Student: The target is a bacterial cytidine deaminase, with this sequence: MTSESKLSEEILIDAARAAKKNSYSPYSNFPVGAAVLLEDGQIFKGTNIENASYGLTCCAERVALFSARTASASKVVALAISIGHEDANLPTDSLVPCGACRQVMSEFLDPDTLIYVDGNRMFTMDELLPHSFRLKV

The starting nanobody, numbered sequentially along its chain, is: EVQLVESGGGLVQAGGSLRLSCAASGSVSSKNTMGWYRQAPGKQRVVVASIDGNRDTIYSNSVKGRFTISRDNAKNTVYLQMNSLKPEDTAVYYCWLLKGVNRDYWGQGTQVTVSS

This is the structural model for those sequences.
């Protein structure tokens, strides 16, 4: 009964997988989906939205976080990401957010916030971006 | 605290239908994602279906097109309409509610048995 992943992990990864099907990734053919869980219980989703100018590409994590922040002031308590086609058999080391997306994540996530990566292990935000850049307000 | 009370399980012939219900009480809201797991004999439990606070639904591939999850927010109740049942759908079905990381709640389970 308790030998399985946390419910939050399974549900968020499922949501990320579902969102990934709507990816706009014509240049890389590399779909990504993301889902965030808020403290008030809501889930928001995102997909990567590529641009011909790659510096303008929005990663799935960013889309999910911005959607959540636009809709609610509630704190994000977990985030899941699903990377690549389901049969791609990618190396575990490649199943992580990119560096720019880690900075965006660190803006909204506490250091101990859990990050579920489909096909990899669970991370904390601090593990993904230690000593993150922050401005005091 | 959250309590979940399931009902609607039973024995049915293959091709038949059942409707499961799960009433949530306590500190719950319409924003909470709810859903169903099942655990077949000798197998690990798996997510069957979920419905979030925006009524977005997700189904496992094995039940897609046959099962429909829905919710009545006034009653804090989630339903699972199970059609075209197969013997491989035989399992204990558990209702669940997700409030947060390490804040999940479970019903006691209801047996569904599909005879061939």
């Amino acid at each position: 009964m308790t030998s399985e992943s946390k419910l939050s992990e399974e549900i968020l990864i499922d949501a990320a997988r579902a969102a990934k099907k709507n990816s706009y990734s014509p240049y890389s053919n590399f779909p990504v989906g993301a889902a965030v869980l808020l403290e008030d219980g809501q889930i928001f989703k995102g997909t990567n939205i590529e641009n011909a100018s790659y510096g303008l590409t929005c990663c799935a994590e960013r889309v999910a976080l911005f959607s959540a922040r636009t809709a609610s002031a509630s704190k994000v308590v977990a985030l899941a990401i699903s990377i690549g086609h389901e049969d791609a058999n990618l190396p575990t080391d490649s199943l992580v957010p990119c560096g720019a997306c880690r900075q965006v994540m660190s803006e909204f996530l506490d250091p101990d916030t859990l990050i579920y990566v489909d096909g990899n292990r669970m991370f904390t935000m601090d593990e993904l971006l230690p000593h993150s850049f922050r401005l005091k307000v | 605290e959250v309590q979940l009370v399931e009902s609607g399980g039973g024995l049915v012939q293959a091709g038949g239908s059942l409707r499961l219900s799960c009433a949530a009480s306590g500190s719950v809201s319409s924003k909470n994602t709810m859903g169903w797991y099942r655990q077949a004999p000798g197998k690990q439990r798996v997510v069957v279906a979920s419905i979030d606070g925006n009524r977005d639904t997700i189904y496992s591939n094995s039940v897609k097109g046959r099962f429909t999850i829905s919710r009545d927010n006034a009653k804090n109740t989630v339903y699972l309409q199970m059609n075209s049942l197969k013997p491989e759908d035989t399992a204990v079905y558990y209702c669940w509610l997700l409030k947060g990381v390490n804040r999940d709640y479970w019903g006691q389970g209801t047996q569904v048995t599909v005879s061939s």

Tutor: The structures and effects we discuss are a model's predictions, plausible but not verified by measurement.

Student: What does S29Y do to the nanobody?

Tutor: It is predicted to weaken binding sharply. Ser29 in CDR1 only grazes the target's Asp40, whereas tyrosine rests against Asp40 and Gln42, and the binder's Asn32 gains a hydrogen bond to the Asp40 backbone. But the binder's Lys31 loses its salt bridge to Asp40, and its Val47 leaves the target's Glu10. Those losses may outweigh the gains.

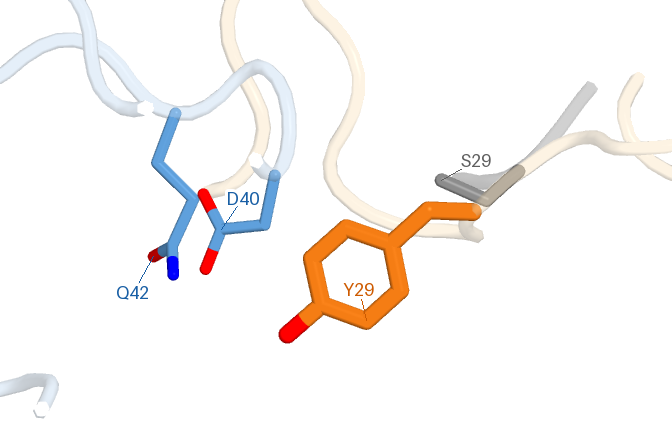
S29Y beside target Asp40 and Gln42, with the old side chain gray, the new one orange and target residues blue. In every panel, a dashed line is a polar contact in that particular model; the text follows the consensus of the predictions, so the two can differ.

Student: What about L97I?

Tutor: Predicted affinity increases, so this mutant becomes the parent sequence. Either side chain at this CDR3 position just brushes the target's Leu7, and framework Tyr37 actually loses its contact with Leu7 and its hydrogen bond to Glu10. The contacts don't explain the gain.

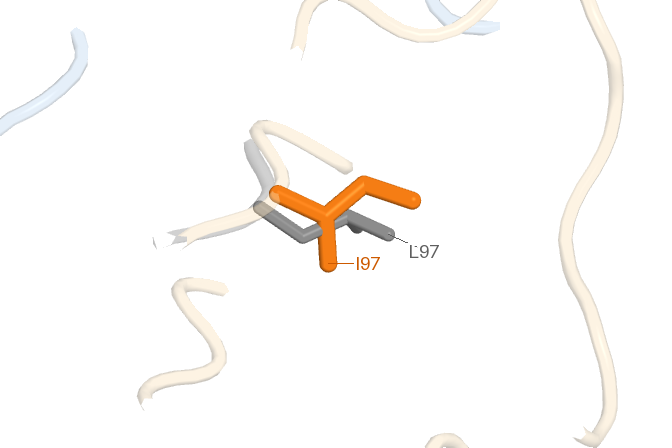
L97I, with no target residue near enough to draw.

Student: And D56T on that new parent?

Tutor: The predicted effect is strongly negative. Asp56 in CDR2 forms a salt bridge with Lys45 on a target strand, which neutral threonine hardly reaches. The backbone hydrogen bond from the binder's Val101 to the target's Ser8 also disappears. Losing the charge pair is a likely cause.

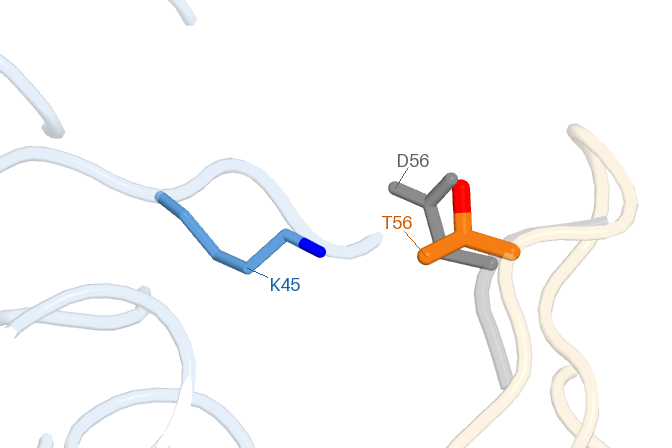
D56T beside target Lys45.

Student: How does W96F/L98N/V101A fare?

Tutor: It is predicted to bind much worse. In CDR3, Phe96 keeps tryptophan's contacts with the target's Leu7 and Ile11. But Leu98 nestles among the target's Leu7, Ser8, Ile11 and Leu37, where asparagine offers only a hydrogen bond to Ser8. Ala101 gives up valine's packing against the target's Val77 and Leu114. Reduced hydrophobic contact probably hurts, though no mutation is isolated.

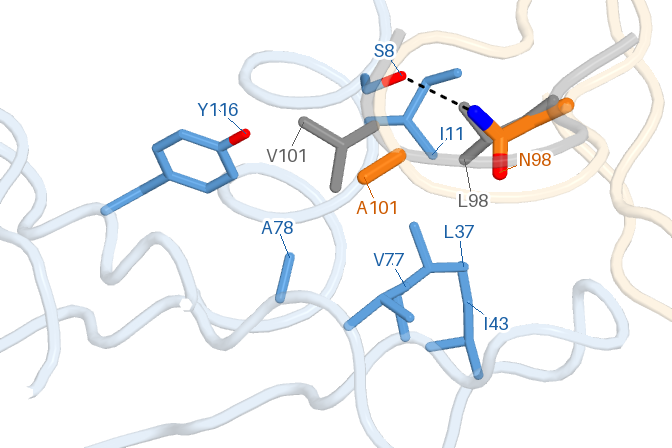
L98N and V101A with target residues including Ser8, Ile11, Leu37 and Val77.

Student: What happens with K31R?

Tutor: It is predicted to diminish binding. Like lysine, arginine forms a salt bridge with the target's loop residue Asp40 and touches Gln42, and it also lies against Asp40. The contacts give no clear reason for the decline, but keeping the charge is apparently not enough.

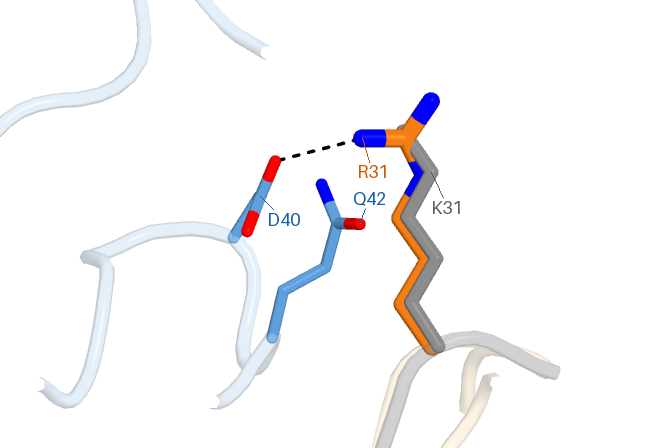
K31R beside target Asp40 and Gln42.

Student: What about L98F/V101G/R103G?

Tutor: Predicted affinity decreases steeply, and the model finds no reliable binding arrangement. In the parent sequence, Leu98 and Val101 supply hydrophobic contacts, while Arg103 only skims the target's Glu39. A larger ring might fit poorly, and two glycines might loosen CDR3, but both are guesses.

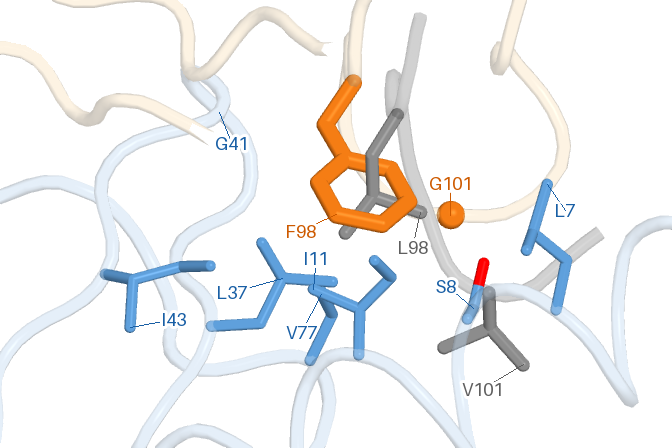
L98F and V101G with target residues including Leu7, Ile11, Leu37 and Val77.

Student: And N32S/L98K/N102E?

Tutor: This mutant is predicted to bind far worse, and its position on the target is uncertain. The binder's Asn32 originally makes slight contact with the target's Asp40 and Gly41, as Asn102 does with Lys6. Leu98 has more to lose, so I suspect the charged lysine in its hydrophobic site.

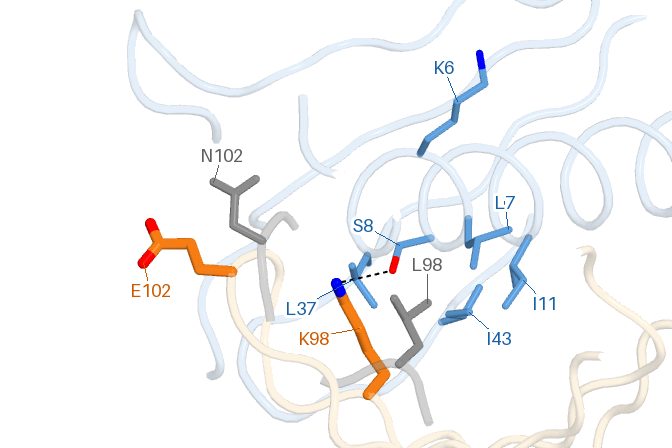
L98K and N102E with target residues including Lys6, Leu7, Ile11 and Leu37.

Student: What does D56K/W96Q/V101L do?

Tutor: It is predicted to weaken binding greatly, leaving no trustworthy placement. It reverses the charge facing the target's Lys45, puts a polar group where Trp96 meets Leu7 and Ile11, and lengthens the side chain beside Val77. Any of these could contribute.

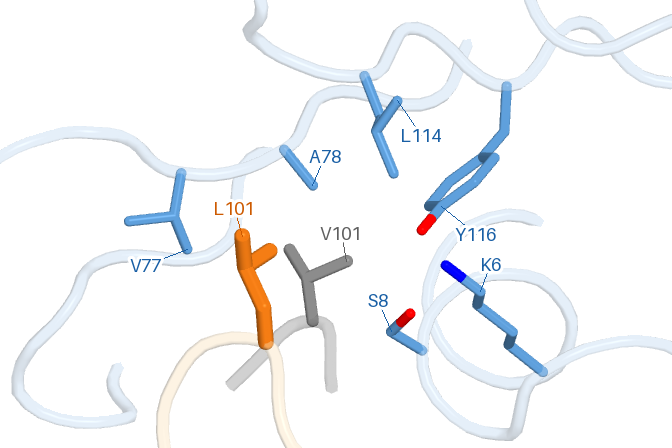
V101L laid onto the parent's pose, with target residues including Ser8, Val77 and Leu114.

Student: What about D56K alone?

Tutor: The predicted effect is again strongly negative, with no dependable bound structure. Replacing Asp56's salt bridge with a positive charge facing the target's Lys45 plausibly causes repulsion. Since this mutation suffices for a large loss, the previous mutant says little about Gln96 or Leu101.

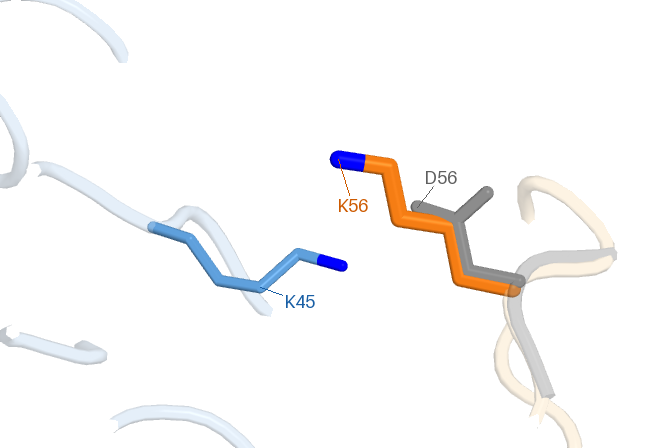
D56K laid onto the parent's pose, beside target Lys45.

Student: How does K31Y/I58R/I97W turn out?

Tutor: Predicted affinity decreases markedly. Tyr31 keeps the target's Gln42 but cannot form the Asp40 salt bridge. In CDR2, Ile58 lies along Asp14, Ala15 and Ala18 of the target's helix; arginine gains a salt bridge to Asp14 but loses Ala15. Trp97 makes no lasting contact. Although the binder's Tyr37 regains its contacts, Leu98 loses the target's Leu37 and Val101 loses its Ser8 hydrogen bond. The new charge pair doesn't appear to compensate.

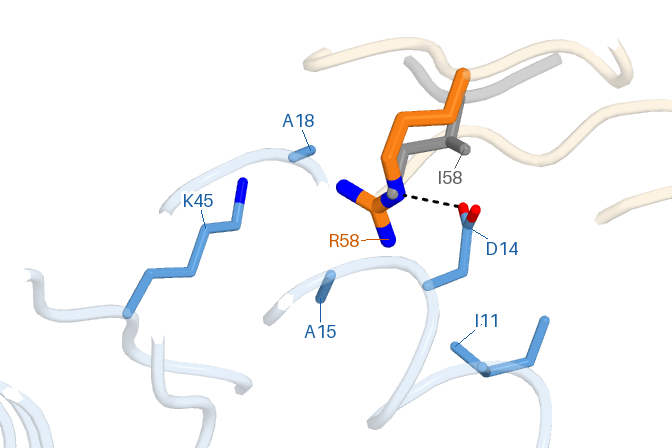
I58R with target residues including Asp14, Ala15 and Ala18.

Student: And S29D/S50T/L98F?

Tutor: It is predicted to diminish binding severely, and the model cannot settle on a complex. The binder's Ser29 and Ser50 had only marginal contact with the target's Asp40 and Ile11, respectively. Asp29 might repel Asp40, or Phe98 might crowd leucine's site; we cannot separate these possibilities.

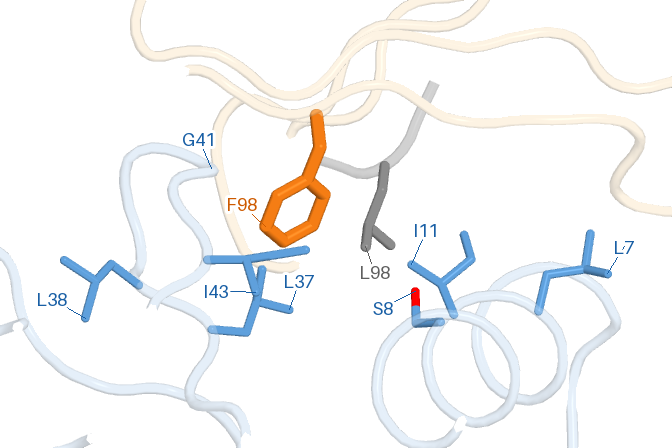
L98F with target residues including Leu7, Ser8, Ile11 and Leu37.

Student: What about K31R/W96F/L98F?

Tutor: It is predicted to bind much worse. Both phenylalanines keep their predecessors' target partners, so a ring can be accommodated at 98. However, Arg31 forms no Asp40 salt bridge here, Ile58 loses the target's Ala18, and Val101 loses its Ser8 hydrogen bond. Perhaps the interface shifts, though K31R is already unfavorable alone.

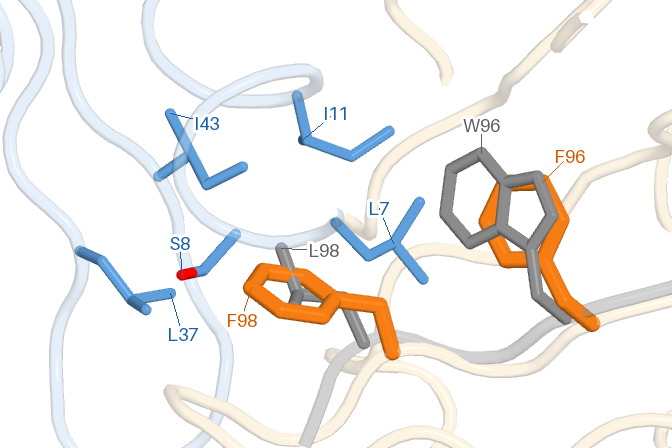
L98F and W96F with target Leu7, Ser8, Ile11, Leu37 and Ile43.

Student: What happens with T33M/D56E/I58M?

Tutor: The predicted effect is large and negative. In CDR1, Met33 sits against the target's Ile11 and Ile43, which threonine scarcely reached. Glu56 preserves the Lys45 salt bridge, and Tyr37 recovers its contacts, while Met58 loses the target's Ala18. These changes don't readily explain so large a decline.

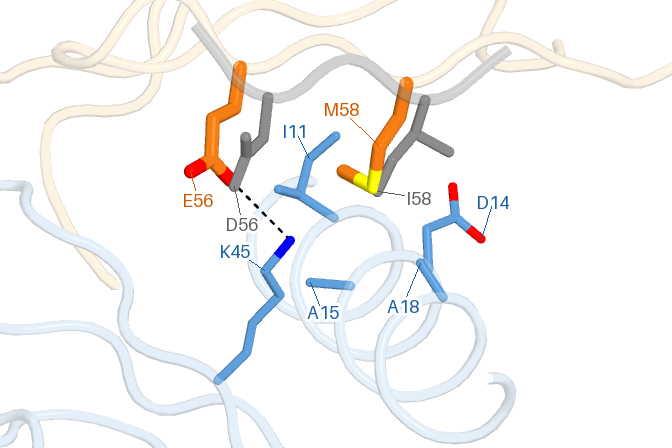
I58M and D56E with target residues including Asp14, Ala15, Ala18 and Lys45.

Student: And I58V?

Tutor: It is predicted to weaken binding. Valine, one carbon shorter, still meets the target's Asp14 but loses Ala15 and Ala18. Isoleucine's shape and reach probably suit the shallow surface over those small alanines.

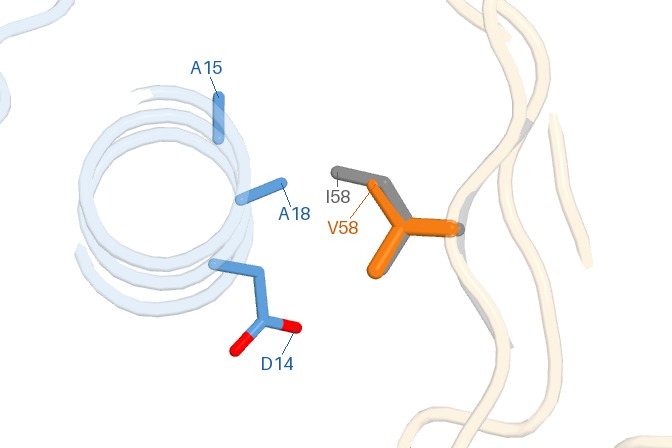
I58V beside target Asp14, Ala15 and Ala18.

Student: How does T33W/W96I/N102Y fare?

Tutor: It is predicted to boost binding, and it becomes the parent sequence. Trp33 presses against the target's Ile11 and Ile43, and Tyr102 lies against Lys6, all previously faint contacts. Ile96 withdraws from Ile11 and only brushes Leu7. Elsewhere in the binder, Tyr37 regains its contacts and Asp56 sits closer against Lys45, while Val47 loses Ile11 and Leu98 loses Leu7. The new rings may more than replace Trp96, but the credit belongs to the combination.

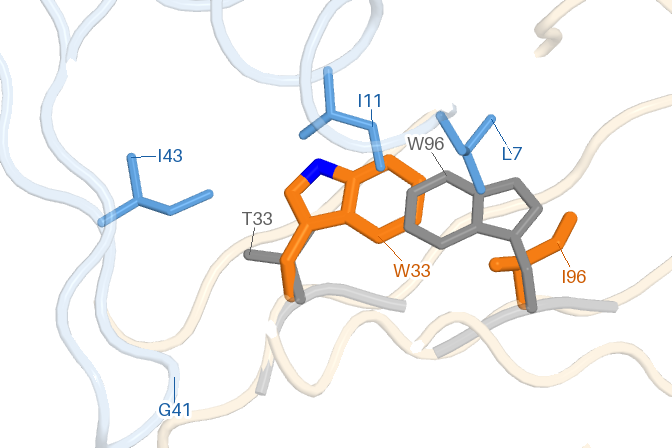
T33W and W96I with target Leu7, Ile11, Gly41 and Ile43.

Student: What does L98A do to this parent?

Tutor: Predicted affinity decreases drastically, and no credible binding arrangement remains. Leu98 contacts the target's Ser8, Ile11 and Leu37, and alanine's methyl group probably leaves that space unfilled. This mutation isolates position 98 and suggests that it anchors the interface.

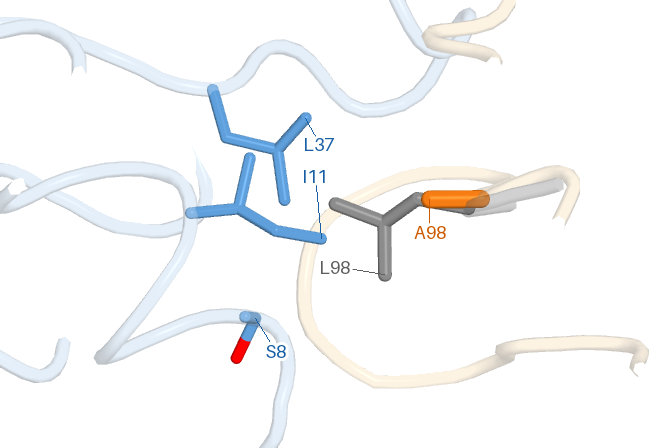
L98A laid onto the parent's pose, with target Ser8, Ile11 and Leu37.

Student: And W33T/V101I/Y102N?

Tutor: It is predicted to bind far worse. Thr33 keeps the target's Ile11 but loses Ile43, and Asn102 has no stable contact. Ile101 reaches the target's Leu37 and Ala78 as well as Val77, but lacks the backbone hydrogen bond to Ser8. Removing both rings while Trp96 is absent may be costly, though V101I could share the blame.

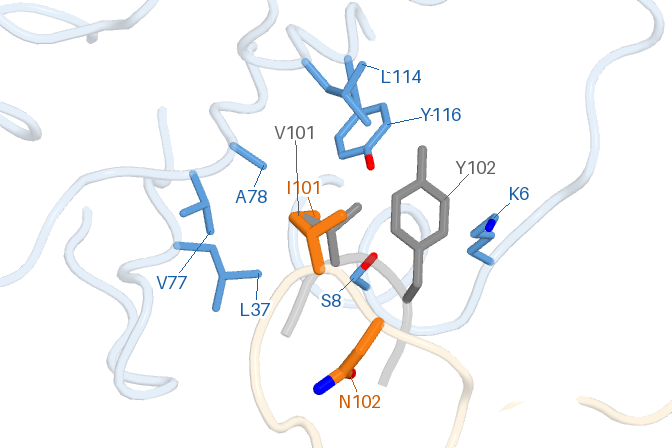
V101I and Y102N with target residues including Lys6, Ser8, Leu37, Val77 and Ala78.

Student: Which design comes out best overall?

Tutor: The one carrying T33W/W96I/L97I/N102Y, which is predicted to bind better than the start and has a confidently modelled interface: EVQLVESGGGLVQAGGSLRLSCAASGSVSSKNWMGWYRQAPGKQRVVVASIDGNRDTIYSNSVKGRFTISRDNAKNTVYLQMNSLKPEDTAVYYCIILKGVYRDYWGQGTQVTVSS

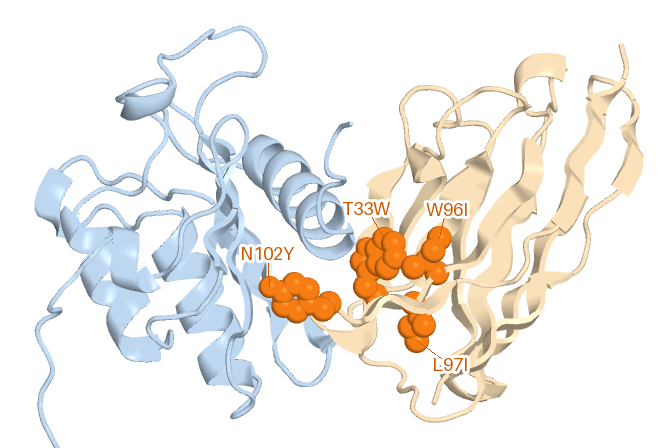
The final complex, with the target pale blue, the binder pale orange and side chains that differ from the start as orange spheres.

Student: So what does this target want from a binder?

Tutor: The predictions favor hydrophobic coverage of its Leu7, Ile11, Leu37 and Ile43. On the binder, that means leucine at 98 and, as a set, Trp33, Ile96 and Tyr102, with Tyr102 reaching the target's Lys6. Ile97 is favored for unclear reasons. Ile58 covers the target's helix at Ala15 and Ala18, and Val101 meets Val77 while its backbone bonds to Ser8. The binder's Tyr37, Asp104 and Trp106 also contact Leu7, though they are untested.

Around that core, the predictions favor lysine at 31 for the target's Asp40 and aspartate at 56 for its Lys45, which also pairs with the binder's Asp52. They argue against removing or reversing the charge at 56, shortening 58 or 98, and putting tyrosine at 29 or arginine at 31. Polar or aromatic residues at 98 also look unfavorable, although they appear only in combinations.